Biochemist: The target is the phosphohistidine phosphatase SixA from Acidobacteriota: MILYFLRHASAGQRRLNQSSDDKRPLDKEGIEQCRYVGRFLNTMDAHVDLILSSPLKRATQTAAMVGNEIAYELQIETTPVLHPSSQYERFRDLIYKIRELESVMVVGHNPNLSEFISLMVTNGLNDDVIEMKKGSVARVEVGAKRSVLNWIVTPRLIKSVYASMQVSSQPNISRK

The starting nanobody, numbered sequentially along its chain, is: EVQLVESGGGLVQAGGSLRLSCVASGIGGQTYLSAWYRQPPGNERDWVATIRGRKTFYADSVKGRFTVSRDNAKNTLYLQMNSLEPEDTATYYCWDVRNDIWGQGTLVTVSS

Predicted complex (target, then binder):
């Protein structure tokens, strides 16, 4: 199974009321981050059989925007397993339940996603070897006995690559 | 408050057939019923079959004998089990990923 981890994109400042904070949408930067990450995944021909998301607005909005960019046509499903309060054991059990699928994207939060990837690739030995930035995507190849982190990319990295490509197409490289 | 109820289990002789149903009930919950699991006596719960969109997936041990289907209008997941064998004896469960809940299970016993 190929497992894509997607950390929700930028959503502004945390709200004091939990119910209101759960509904906090992506900000302008977060929308841009989703476009860069979605385009990157589309360029990589990323195929996804199922998108699962945290039920929080910032996660579902990230999932919807990235899913649209990669032409994902099915319903995005939410699950409490990806809520910030969830634990690795519950996440591990989720992945086992859906192991028949070839590729899955999970959209969630830190510190959970950073810890889940770390524990998965170290066979439960270390929860602090991977750091997910907002809007970042990681590709993990899930095996029966071990999992391998193939890559992790940030929206900043993708944006920098695209900016470099546009500079090379300019007729004049004057620095003013 | 969302509950899953499996039904259709029972005692059947080898070579027989059963049809299981899983119905979601409760307030405010859209559910996503897509998969069947089973727990043989004294063993762990194992995946059996999944339906997602128009695609179906089966564990190797049940391919060609079991058929998963869904009636979206009734919010019901089905498992048609044909050519039953004693190894199919288990409690059968459905799982809803949206709520991360299991049903109570329905017992299938296949006698030789």
């Amino acid at each position: 199974m190929i497992l894509y981890f997607l950390r929700h994109a930028s959503a502004g400042q945390r709200r004091l009321n939990q119910s209101s904070d759960d509904k906090r949408p992506l900000d302008k930067e977060g929308i841009e981050q989703c476009r860069y990450v979605g385009r990157f995944l589309n360029t990589m021909d990323a195929h996804v059989d199922l998108i699962l998301s945290s039920p929080l607005k910032r996660a579902t909005q990230t999932a919807a925007m990235v899913g649209n960019e990669i032409a994902y046509e099915l319903q995005i499903e939410t699950t409490p397993v990806l809520h910030p309060s969830s634990q690795y054991e519950r996440f591990r059990d989720l992945i086992y339940k859906i192991r028949e699928l070839e590729s899955v994207m999970v959209v969630g939060h830190n510190p959970n996603l950073s810890e889940f990837i770390s524990l998965m690739v170290t066979n439960g030995l270390n929860d602090d070897v991977i750091e997910m930035k907002k809007g970042s995507v990681a590709r993990v190849e899930v095996g029966a006995k071990r999992s391998v982190l193939n890559w992790i990319v940030t929206p900043r990295l993708i944006k920098s690559v695209y900016a470099s490509m546009q500079v090379s197409s300019q007729p004049n490289i004057s620095r003013k | 408050e969302v509950q899953l109820v499996e039904s259709g289990g029972g005692l059947v002789q080898a070579g027989g057939s059963l049809r299981l149903s899983c119905v979601a009930s409760g307030i405010g919950g859209q559910t996503y019923l897509s998969a069947w699991y089973r727990q043989p006596p004294g063993n762990e719960r194992d995946w059996v079959a999944t339906i997602r969109g128009r695609k179906t997936f089966y564990a190797d041990s049940v391919k060609g004998r079991f058929t998963v289907s869904r009636d979206n209008a009734k919010n019901t997941l089905y498992l048609q089990m044909n050519s039953l064998e004693p190894e199919d004896t288990a409690t059968y469960y459905c799982w809803d990923v949206r709520n991360d809940i299991w049903g109570q299970g329905t017992l299938v016993t296949v006698s030789s």

Structural biologist: All structures and binding effects here are computed predictions, not laboratory measurements.

Biochemist: With Y32G+V97L, does the binder become less sticky toward the target?

Structural biologist: No, it is predicted to become much stickier, making this the running best. In CDR1, Tyr32 lies against the target's Glu77, whereas glycine hydrogen-bonds to it through the backbone. In CDR3, Val97 touches the target's Leu52 and makes a backbone hydrogen bond to Thr79. Leucine gives up that bond but reaches Leu50, Leu52 and Leu94. Covering this hydrophobic patch plausibly helps, though either replacement could be responsible.

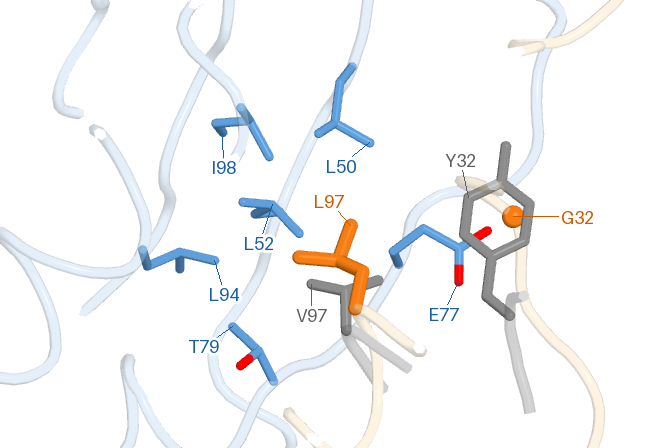
V97L and Y32G near the target's Leu50, Leu52, Glu77 and Leu94, with old side chains gray, new ones orange and target residues blue. Here and below, any dashes link polar atoms that lie close in one sampled model; only those that persist from model to model count as bonds in the text.

Biochemist: Relative to the running best, is G32V+R52K a tighter or a looser binder?

Structural biologist: Far looser, by prediction, with no reliable binding arrangement. Arg52 in CDR2 normally hydrogen-bonds to the target's Tyr72 and the backbone of Asp49 and Gln75, touches Leu74 and pairs with Glu77. Lysine keeps the charge but probably cannot span that network. Branched valine might also disturb Gly32's backbone bond.

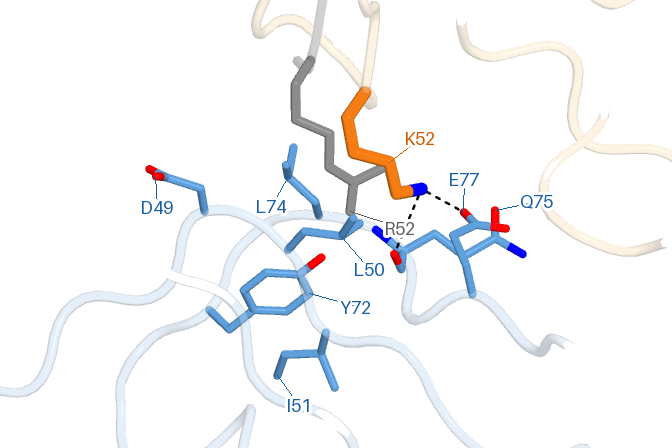
R52K amid the target's Asp49, Tyr72, Leu74, Gln75 and Glu77.

Biochemist: Say whether F57L+R98A raises binding.

Structural biologist: It doesn't; it lowers predicted binding. Phe57 in CDR2 rests on the target's Glu100 and Leu101, which the smaller leucine only grazes. CDR3 position 98 just brushes the target's Thr78 to Pro80 as either arginine or alanine, so the lost ring is the likelier cause.

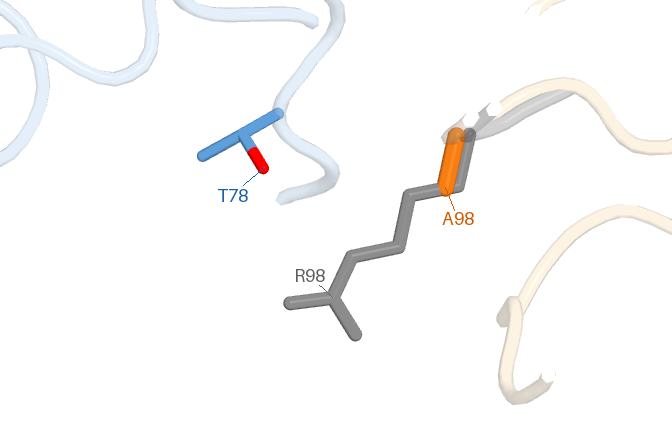
R98A beside the target's Thr78.

Biochemist: I'm deciding whether to order L33W+G53I. Does it bind better or worse than the running best?

Structural biologist: Much worse in the model, which finds no convincing complex. Leu33 in CDR1 sits against the target's Ile98, and Gly53 in CDR2 lightly touches its Leu74. Both replacements add bulk, so crowding is possible, but there are no dependable new contacts to confirm it.

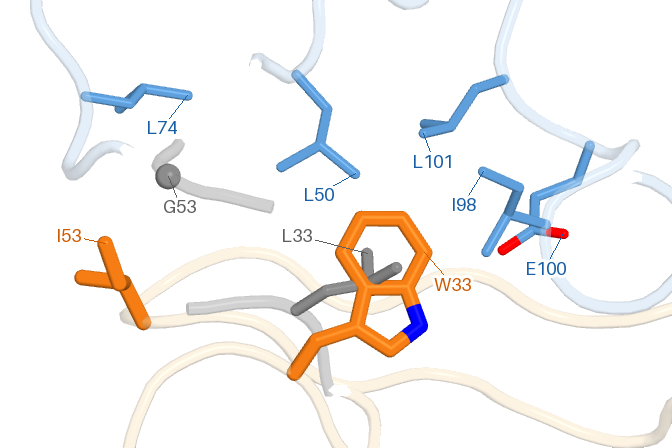
L33W and G53I near the target's Leu74, Ile98 and Leu101.

Biochemist: True or false: compared with the running best, G32M+R98D changes binding very little.

Structural biologist: False; predicted binding deteriorates sharply, and the binder's placement becomes uncertain. Gly32's bond to the target's Glu77 may be disrupted, or aspartate at 98 may be repelled by that acidic neighborhood. The two can't be separated.

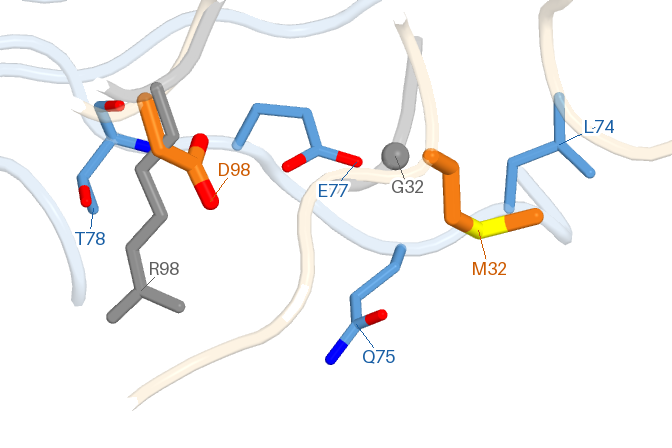
R98D and G32M near the target's Gln75, Glu77 and Thr78.

Biochemist: Does T31N+F57L compromise recognition of the target?

Structural biologist: Yes, predicted recognition suffers. Thr31 in CDR1 skims the target's Glu77, while asparagine finds no stable partner. Leu57 again scarcely reaches the target's Glu100 and Leu101, and the binder's Lys55 loses its salt bridge to Asp49. Two setbacks sharing F57L suggest that the ring matters.

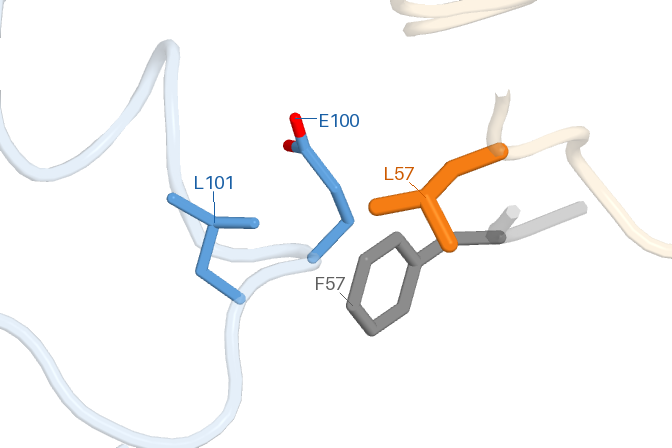
F57L beside the target's Glu100 and Leu101.

Biochemist: Does T50N+R52Y make the binder less sticky?

Structural biologist: Yes, it is expected to be less sticky. In CDR2, asparagine keeps Thr50's hydrogen bond to the target's Glu100 but loses the snug fit against it. Tyrosine settles on the target's Leu50 and Leu101, giving up Arg52's polar network. The new hydrophobic contacts apparently don't cover the losses.

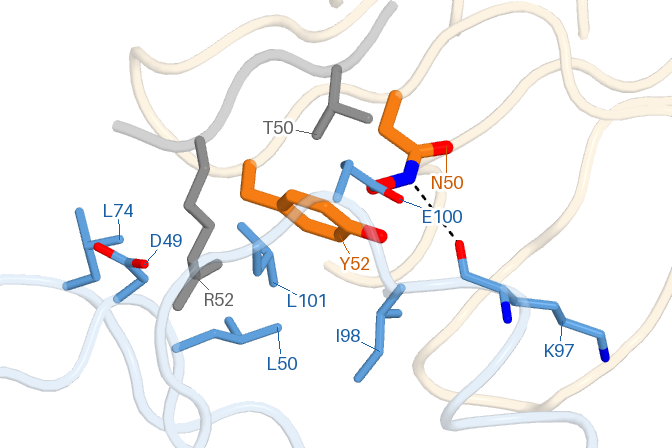
R52Y and T50N near the target's Asp49, Leu50, Glu100 and Leu101.

Biochemist: Is T50D+G53N tighter or looser than the running best?

Structural biologist: Far looser, the prediction says, without a trustworthy pose. Aspartate replaces Thr50's hydroxyl with a negative charge where it meets the target's Glu100, which suggests repulsion. Asparagine at 53 might also be too large beside the target's Leu74.

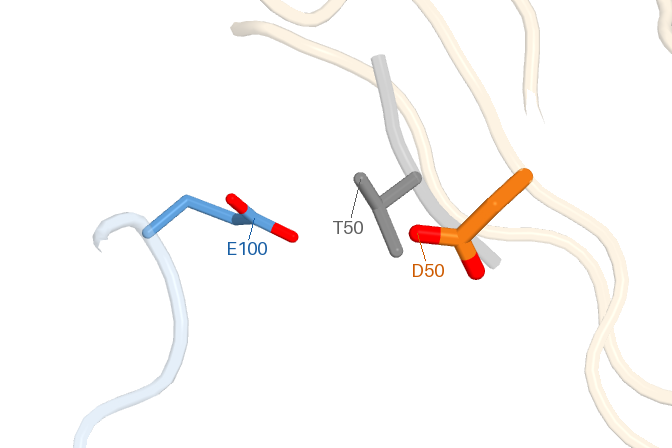
T50D beside the target's Glu100.

Biochemist: Tell me whether K55Q+R98Y raises binding.

Structural biologist: It doesn't; computed binding falls steeply, and no clear docking emerges. Neutral glutamine cannot reproduce the salt bridge from CDR2's Lys55 to the target's Asp49. Arg98 makes only glancing contacts around the target's Thr78, though a rigid tyrosine ring might fit poorly there.

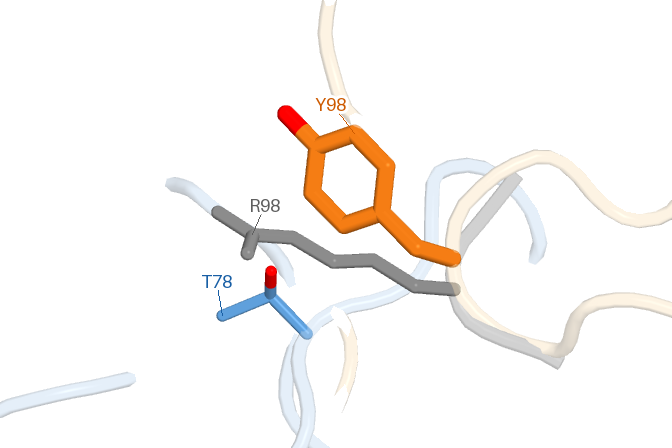
R98Y beside the target's Thr78.

Biochemist: And if I order G32D+T50V, does it bind better or worse?

Structural biologist: Worse; modelled binding drops. Asp32 hydrogen-bonds to the backbone of the target's Gln75, but brings a like charge close to Glu77, Gly32's former partner. Valine resembles Thr50 in shape but lacks the hydroxyl that bonds to the target's Glu100, and it hardly touches that loop. Either could be costly.

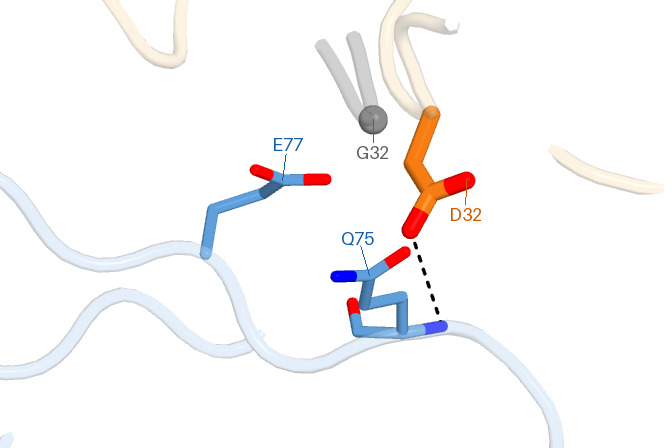
G32D near the target's Gln75 and Glu77.

Biochemist: True or false: G32F+R98S changes binding very little.

Structural biologist: False; predicted binding improves, and this mutant becomes the running best. Phe32 trades glycine's backbone bond for contact with the target's Leu50 and Glu77, while the binder's Leu97 lets go of Leu50. Ser98, like arginine, only brushes the stretch around the target's Thr78. The ring's coverage of the target's strands seems the likelier benefit, but serine may contribute.

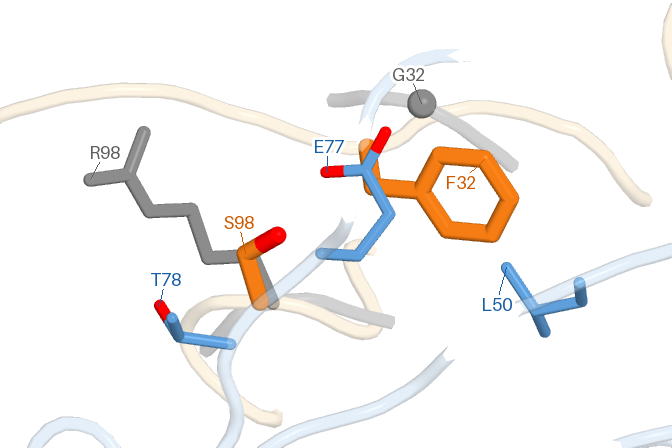
R98S and G32F near the target's Leu50, Glu77 and Thr78.

Biochemist: Does R52H+K55R compromise recognition?

Structural biologist: Yes, severely, according to the model. His52 touches the target's Leu50 and Leu74 but makes none of arginine's polar bonds. Lys55 in the running best pairs with both Asp49 and Glu102 of the target, whereas Arg55 keeps only Asp49. Two framework links also go, from Asp46 to the target's Arg99 and the hydrogen bond from Trp47 to its Glu100.

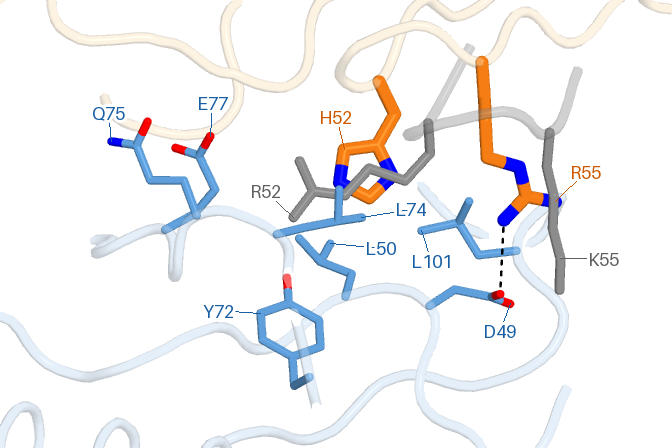
R52H and K55R near the target's Asp49, Leu50, Tyr72, Leu74 and Glu77.

Biochemist: With F32G+R52G, is the binder less sticky?

Structural biologist: Yes, far less in the prediction. With both side chains gone, position 32 merely grazes the target's Glu77, and position 52 its Leu74. The binder shifts, and its Trp47 and Thr50 lose their hydrogen bonds to the target's Glu100. Gly32 works alongside Arg52 in an earlier running best, so losing the arginine probably accounts for much of this.

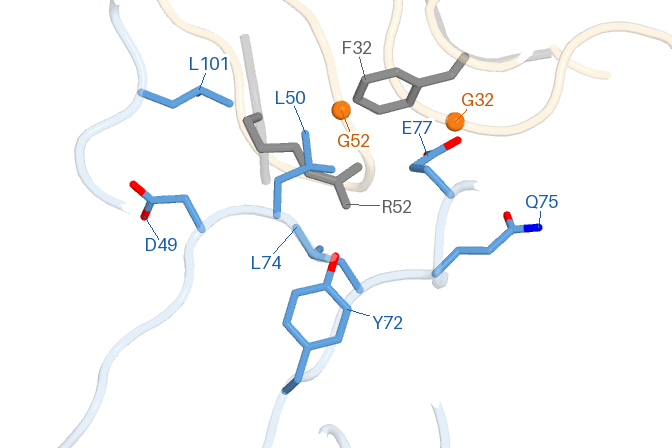
R52G and F32G near the target's Asp49, Leu50, Leu74 and Glu77.

Biochemist: Is T31K+L33F tighter or looser than the running best?

Structural biologist: Neither; predicted affinity is about the same, so the running best stays. Thr31 and Leu33 have no lasting target contacts in that design. Lys31 skims the target's Gln75 and Glu77, and Phe33 nestles against its Ile98 and Leu101. Those gains may be offset because the binder's Phe32 leaves Glu77, and its Asp46 and Asp100 lose salt bridges to Arg99 and Arg90.

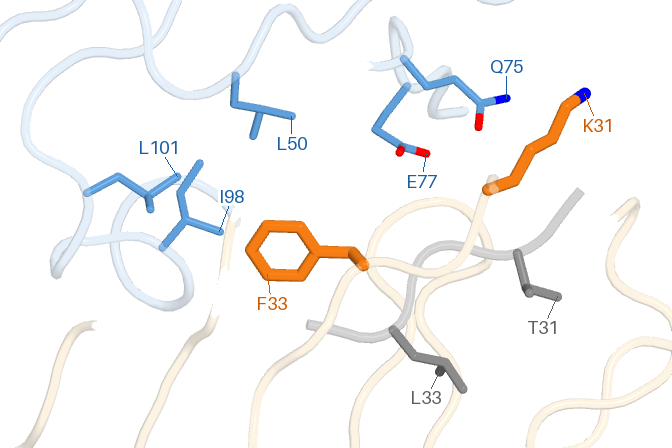
L33F and T31K near the target's Gln75, Glu77, Ile98 and Leu101.

Biochemist: Say whether F32G+F57L raises binding.

Structural biologist: It doesn't; it greatly lowers predicted binding. Gly32 regains its backbone bond to the target's Glu77, but the ring's contact with Leu50 is gone. Leu57 makes only slight contact where phenylalanine covers the target's Glu100 to Glu102, and the binder's Trp47 and Thr50 loosen their hold on Glu100. Removing both rings seems to weaken two parts of the interface at once.

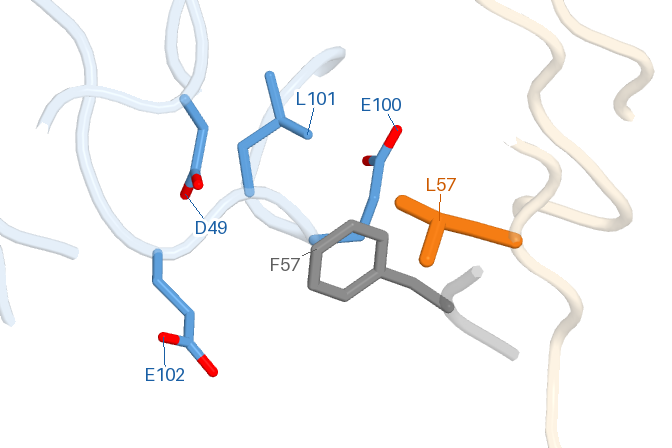
F57L near the target's Asp49, Glu100, Leu101 and Glu102.

Biochemist: Which design comes out best overall?

Structural biologist: The one carrying Y32F+V97L+R98S relative to the start. It is predicted to bind far better than the starting nanobody, with moderate confidence in its interface. Its sequence is: EVQLVESGGGLVQAGGSLRLSCVASGIGGQTFLSAWYRQPPGNERDWVATIRGRKTFYADSVKGRFTVSRDNAKNTLYLQMNSLEPEDTATYYCWDLSNDIWGQGTLVTVSS

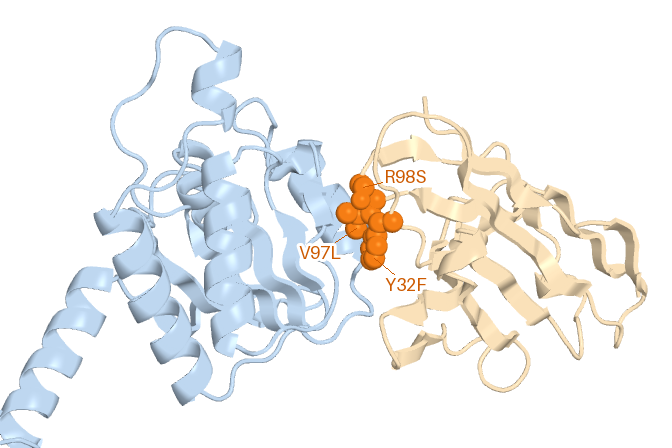
The whole final complex, target pale blue and binder pale orange, with side chains that differ from the start as orange spheres.

Biochemist: So what does this target want from a binder?

Structural biologist: The replacements all come in pairs, so individual roles are inferred. The predictions favor a CDR2 matched to the target's acidic, polar surface: Arg52 for the network around Asp49, Tyr72, Gln75 and Glu77, Lys55 for Asp49 and Glu102, a small hydroxyl-bearing Thr50 for Glu100, and an aromatic Phe57 over Glu100 to Glu102. They also favor hydrophobic cover on the target's strands, with Phe32 on Leu50 and Leu97 on Leu52. Position 98 can be a small serine.

The binder's Tyr37, Trp95, Asp100 and Trp102 gather around the target's Lys97, while its Asp46 and Trp47 hold Arg99 and Glu100, though none of these is varied. The predictions argue against replacing Arg52, even with lysine, shrinking Phe57, or placing acids near the target's Glu77 and Glu100. More tentatively, they discourage enlarging the binder's Gly53.